Interviewer: The target is a bacterial DUF2283 domain-containing protein: MRAKYYQEDDLLVIELVKKAYVEAEKIGSFIVHYDKNKQPVLVEILNASKLLKETSKALPTNLRQSIFSAT

The starting binder is a nanobody, numbered sequentially along its chain: DVQLVESGGGLVQAGGSLGLSCAASGTTSSTNTMGWYRQAPGKQREMVATSTSGGSTIYADSAKGRFTISRDNAKNTVYLQMNSLKPEDTAVYYCNYLFRDSNLRYRRYWGQGTQVTVSS

A model of the two together, with the target as the first chain:
């Protein structure tokens, strides 16, 4: 699983598996791409900075500091 | 490499309509995703509409009901019909092209952008 954030688009791309994909579906701010067998391959998260900010508040302070302070 | 050429931008009055097109050339793939993003000055680019080669279409909430994305796979071309335009639709509109190459690497390509200006 690989993830990359594209700052110009506020987009987080998560590659679940290395396969070709042909179809997509929007679920809220998530775009899920599927292969020909309807298996999820790649997820694009729109407005990702908002999601990351809100989810980080759910983390214990020590874990949040451990994950983000090392950058 | 993939090259993208957008066209169809311009100045239009609020409530008017405008059609954009984007042609892809170069090392394209039959399995791809093409779409439209837009960027207003001082803002990040945002997705407007996306069309997959398999026939899925996806719209941002701001575009639903007003914009229609379509594609011509034989011409490697995607279209965006914009109706009921508002001044807040003013932006540079970028076409993008996404696919996995022969090594299954995720590839994203962008066009040069076309200016859309909606006067009130």
């Amino acid at each position: 699983m690989r993830a990359k954030y594209y700052q110009e688009d506020d987009l987080l791309v998560i590659e679940l598996v290395k396969k070709a994909y042909v179809e997509a579906e929007k679920i809220g701010s998530f775009i899920v791409h599927y292969d020909k067998n309807k298996q999820p391959v790649l997820v694009e998260i729109l407005n990702a900075s908002k999601l990351l900010k809100e989810t980080s508040k759910a983390l214990p302070t020590n874990l949040r500091q451990s994950i983000f302070s090392a950058t | 490499d993939v090259q993208l050429v957008e066209s169809g931008g311009g100045l239009v009055q609020a409530g008017g309509s405008l059609g954009l097109s984007c042609a892809a050339s170069g090392t394209t793939s039959s399995t791809n995703t093409m779409g439209w993003y837009r960027q207003a000055p001082g803002k990040q680019r945002e997705m407007v509409a996306t069309s997959t080669s398999g026939g899925s279409t996806i719209y941002a909430d701001s575009a639903k009901g007003r914009f229609t994305i379509s594609r011509d796979n034989a011409k490697n071309t995607v279209y965006l019909q914009m109706n009921s335009l508002k001044p807040e639709d003013t932006a540079v509109y970028y076409c993008n092209y996404l696919f996995r190459d022969s090594n299954l690497r995720y590839r994203r390509y962008w066009g040069q952008g076309t200016q859309v200006t909606v006067s009130s």

How does it sit?

Designer: Every structure and outcome here is a model's prediction, and real binding may differ. In the binder's CDR2, T52, G54 and S56 hydrogen-bond to the target backbone at V22 and A24, while I58 rests against target A24, E25, K26 and I31. In CDR3, R100 and R108 form salt bridges with target E15 and D9 respectively, and Y106 covers target Y6, V13 and L42. Framework residues Q44, R45 and W110 meet the target's Q7 to D9 loop.

Interviewer: What happens with the binder substitutions S56G and L98F?

Designer: The variant is less likely to bind, by the model, and has no reliable pose. Glycine removes the side chain lying against target A24, while phenylalanine adds bulk near target Y21 and E44. Either could be responsible.

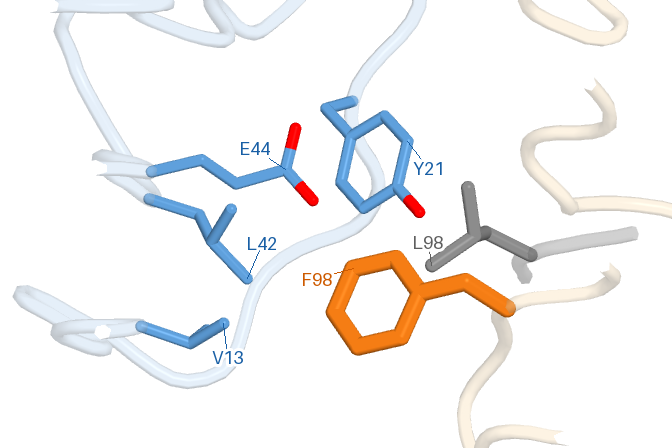
L98F beside target Y21, L42 and E44, with the old side chain gray, the new one orange and target residues blue. The close-ups each come from a single predicted structure, whose polar contacts are dashed; the text goes by what most predictions agree on, which may be fewer bonds.

Interviewer: And L98F with Y106I?

Designer: The predicted chance of binding is about unchanged, so the start remains the working design. F98 settles against target Y21, L42 and E44, but I106 trades target Y6 and V13 for E15, and binder R45 and G54 lose polar contacts. Gains and losses may cancel.

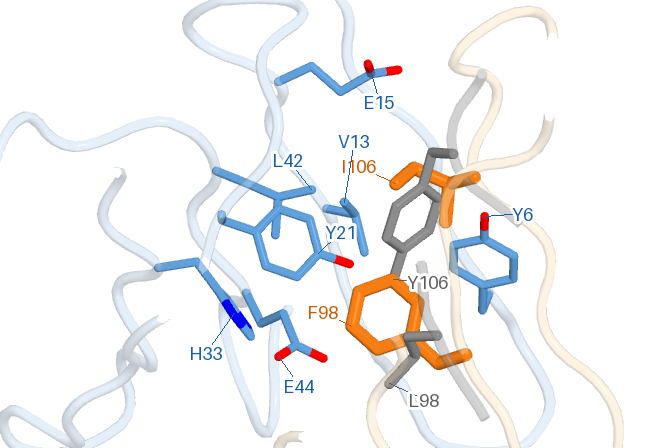
Y106I and L98F among target Y6, V13, Y21, L42 and E44.

Interviewer: What about T31S and I58N?

Designer: Binding becomes less likely in the model, with no clear placement. T31 originally touches target V22, and I58 lies against target A24 and I31. Polar asparagine may suit that greasy patch poorly.

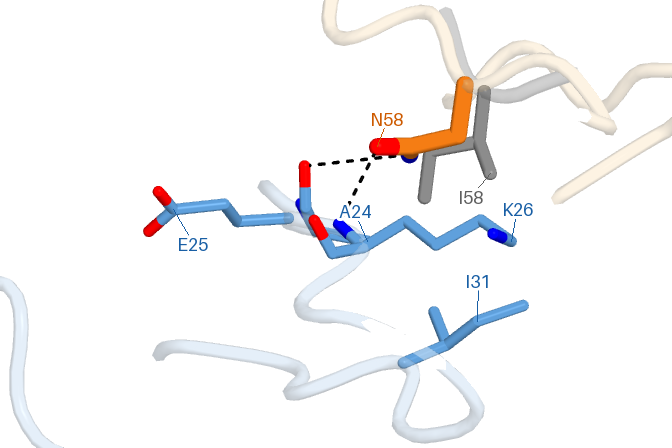
I58N near target A24, E25, K26 and I31.

Interviewer: How do S56H and Y59R fare?

Designer: The model finds this variant far less likely to bind and cannot place it firmly. Small S56 bonds to the backbone of target A24, where histidine may not fit. Y59 only grazes target K26, but arginine there could repel it.

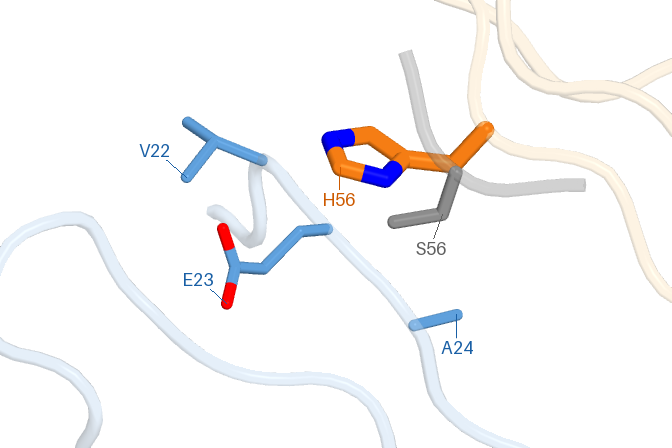
S56H alongside target V22, E23 and A24.

Interviewer: Suppose I58V comes with R100F?

Designer: That is less likely to bind, by the model, and its pose is uncertain. Phenylalanine cannot reproduce arginine's salt bridge to target E15 or its hydrogen bonds to the target backbone at V17 and K19. Valine is a milder change, though the effects aren't separated.

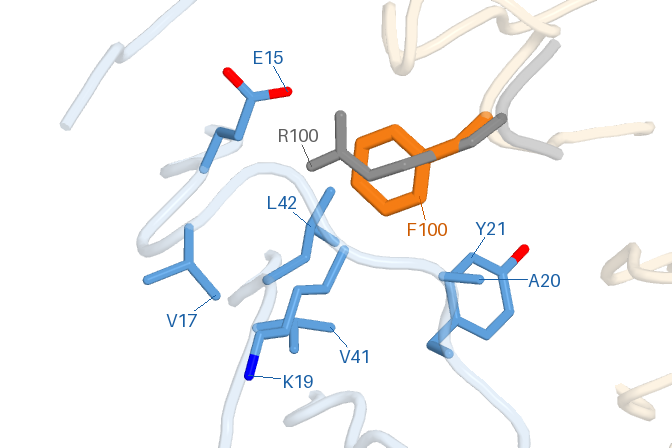
R100F with target E15, V17, K19 and Y21.

Interviewer: What of I58N, R105N and R107Y together?

Designer: Predicted binding is far less likely, and no dependable pose emerges. Neither arginine has a steady target partner, so suspicion falls on losing hydrophobic I58, though the CDR3 changes could alter that loop's shape.

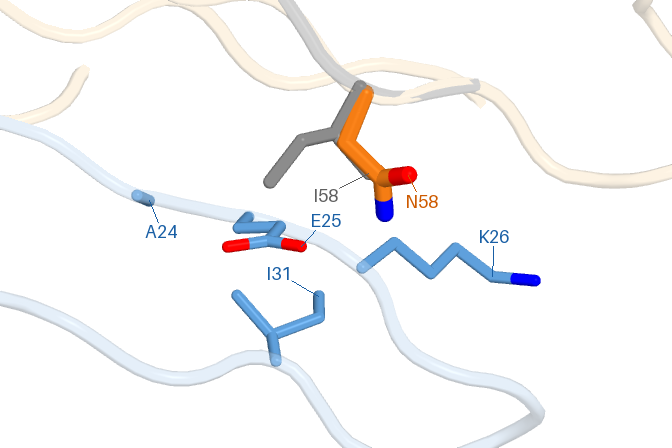
I58N, laid onto the earlier design's pose, near target A24, K26 and I31.

Interviewer: And I58F with R100E?

Designer: By the model, it is far less likely to bind. With no settled pose, I can only infer that glutamate is repelled by target E15, arginine's former partner, and that phenylalanine crowds the patch around target I31.

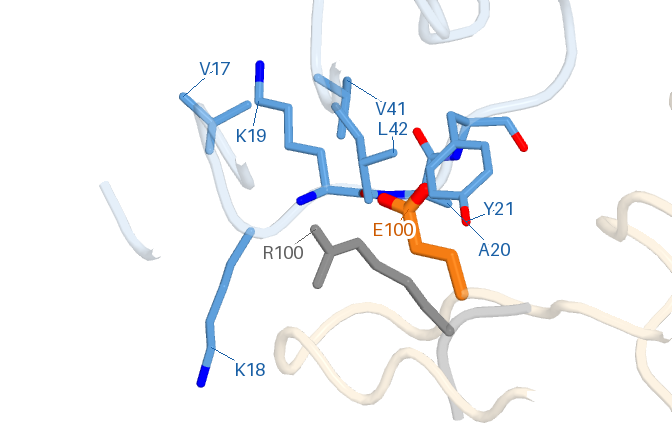
R100E, superimposed on the earlier design's pose, beside target V17, K19 and Y21.

Interviewer: How about S56R and R100F?

Designer: The modelled chance of binding drops sharply, leaving the placement unresolved. R100's polar contacts are again given up, and a long arginine may be too large for serine's place against target A24.

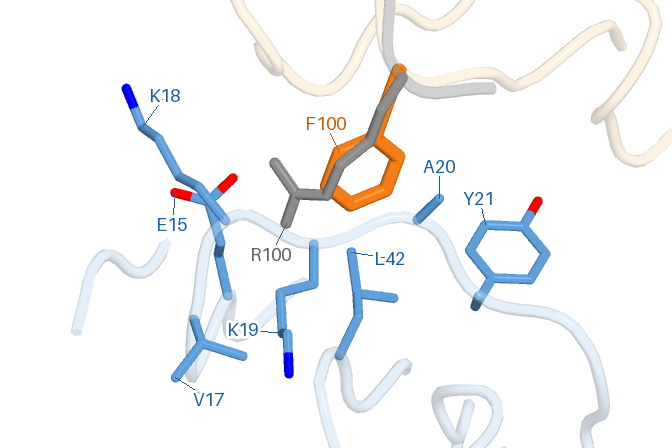
R100F near target E15, K18 and Y21.

Interviewer: What do I58N, L104G and R107Y do?

Designer: They make binding far less likely, by the model, with no trustworthy pose. Besides the polar change at 58, glycine removes the leucine resting on target K18 and may loosen CDR3.

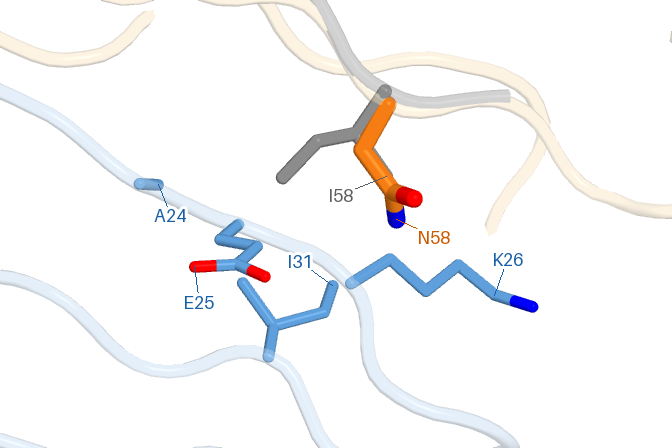
I58N, overlaid on the earlier design's pose, with target A24, E25 and I31.

Interviewer: And T33I with L104R?

Designer: This variant is predicted to be far less likely to bind, and its position is unclear. Arginine would put positive charge beside target K18, where leucine packs. Isoleucine removes a hydroxyl near target Y21 and H33, which might also matter.

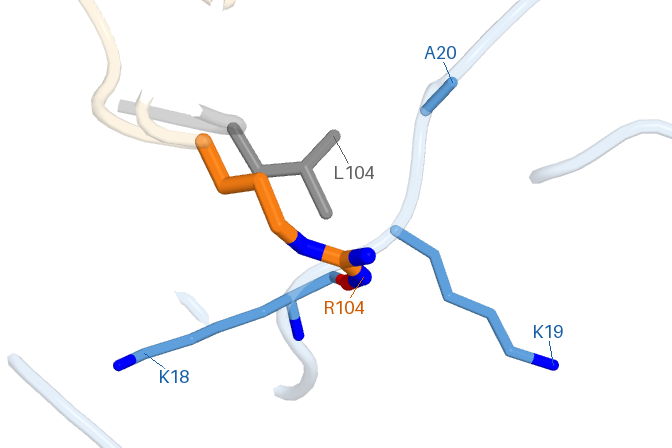
L104R beside target K18, K19 and A20.

Interviewer: What comes of T52E, G55A and R100Y?

Designer: The model rates binding less likely and offers no firm pose. T52 bonds to the backbone of target V22 and touches target E23, which could repel glutamate. Tyrosine forfeits R100's salt bridge, while G55 has no steady contact to lose.

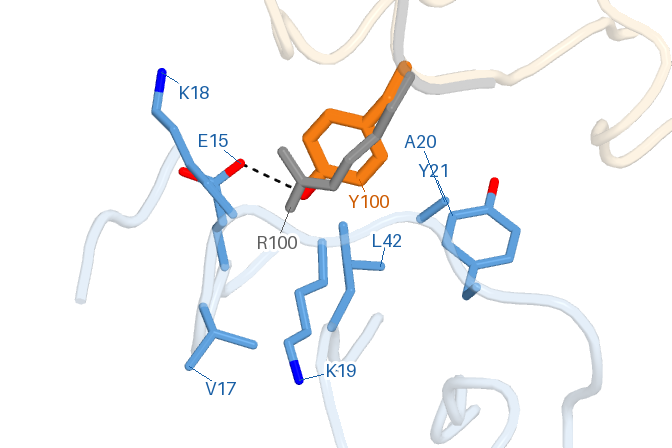
R100Y among target E15, V17, K19 and Y21.

Interviewer: And Y106P with R108K?

Designer: It is less likely to bind, by the model, and lacks a definite pose. Proline removes the ring covering target Y6, V13 and L42 and constrains the backbone. Lysine keeps the charge but may match target Y6 and D9 less well than arginine's flat tip.

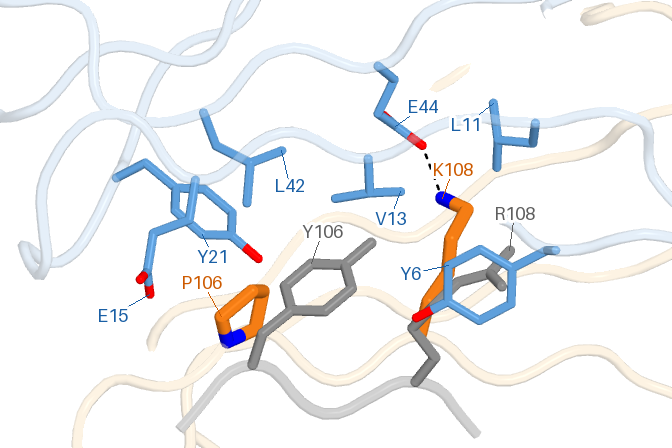
Y106P and R108K near target Y6, V13 and L42.

Interviewer: What happens with L98M and R105D?

Designer: The variant is more likely to bind, by the model, and becomes the working design. Where R105 has no steady partner, D105 forms a salt bridge with target K18, a plausible source of the gain, since M98 only brushes target E44. Elsewhere, binder W110 gains a hydrogen bond to target E8, while binder R45 loses its bridge to target D9.

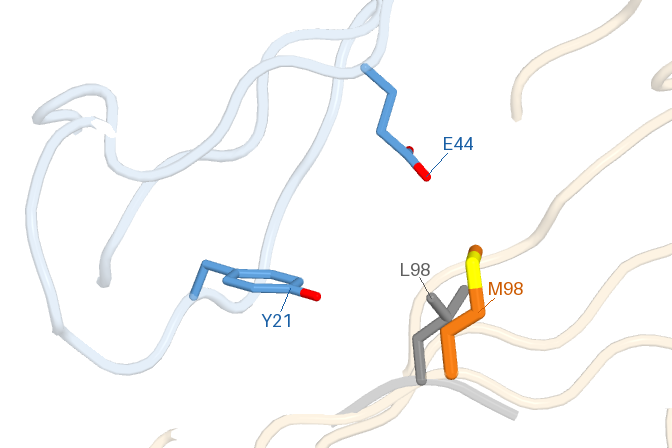
L98M beside target Y21 and E44.

Interviewer: On that background, what about G54S, R100L and Y106L?

Designer: The predicted likelihood of binding rises, and all three carry forward. S54 hydrogen-bonds to the backbone of target V22, though binder T52 loses its bond there. L100 gives up arginine's polar contacts but stays against target Y21, and L106 retains only target V13. Binder M98 now packs against target E44, L104 bonds through its backbone to target K18, and D105 reaches target R2. So R100's salt bridge is dispensable here, perhaps because smaller leucines let CDR3 settle differently.

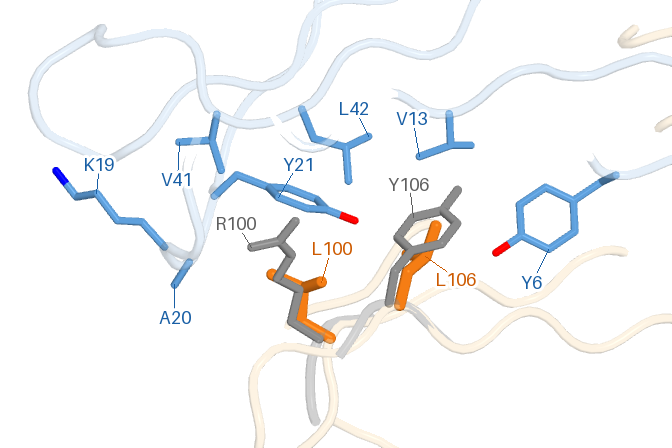
R100L and Y106L among target Y6, V13, Y21 and L42.

Interviewer: How do N103H and R108Y compare?

Designer: They leave the binder far less likely to bind, by the model, with no secure pose. N103 only skims target K18, whereas R108 lies against target Y6 and pairs with target D9. Losing that charge is the likelier cause.

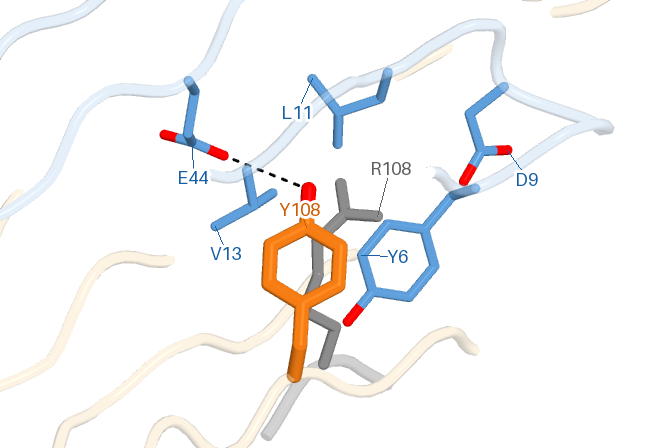
R108Y near target Y6, D9 and L11.

Interviewer: And I58V with F99L?

Designer: The model makes this variant more likely to bind, so both substitutions stay. V58 keeps isoleucine's partners, and position 99 has no steady target contact before or after, so their own contacts don't explain the gain. It may be indirect: binder T31 now touches target A20 and Y21, and binder T33 hydrogen-bonds to that tyrosine.

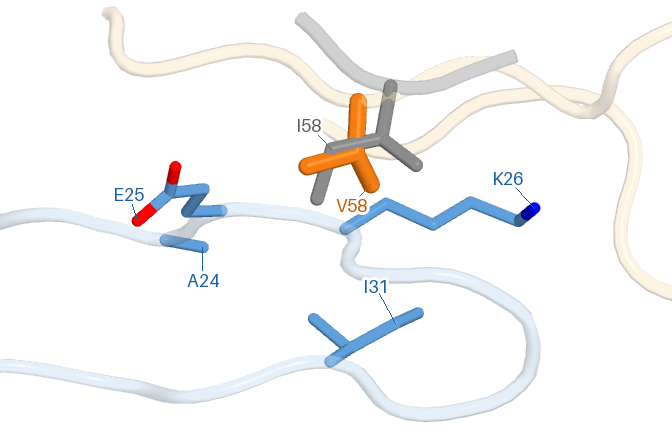
I58V with target A24, E25, K26 and I31.

Interviewer: Which design comes out best overall?

Designer: The one carrying G54S, I58V, L98M, F99L, R100L, R105D and Y106L, which is far more likely to bind than the start, by the model, and has a confidently predicted interface: DVQLVESGGGLVQAGGSLGLSCAASGTTSSTNTMGWYRQAPGKQREMVATSTSSGSTVYADSAKGRFTISRDNAKNTVYLQMNSLKPEDTAVYYCNYMLLDSNLDLRRYWGQGTQVTVSS

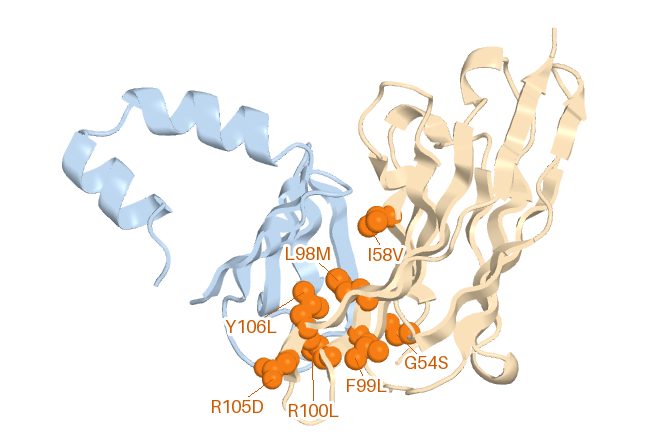
The whole final complex, with the target pale blue, the binder pale orange and side chains that differ from the start as orange spheres.

Interviewer: What does this target want from a binder?

Designer: The predictions favor small hydroxyl-bearing side chains at binder positions 52, 54 and 56, bonding to the target backbone at V22 and A24, and a branched hydrophobic residue at 58 against target I31. Target Y21 is surrounded by binder T31, T33, M98 and L100, while leucine at 106 covers target Y6 and V13. Charges are matched locally: aspartate at 105, beside leucine at 104, meets target K18, and arginine at 108 meets target D9, whose loop the framework also holds.

They disfavor variants with bulk at 56, asparagine or phenylalanine at 58, aromatics or glutamate at 100, glycine or arginine at 104, proline at 106, or a replacement for R108. Because these substitutions all come in combinations, each preference remains an inference.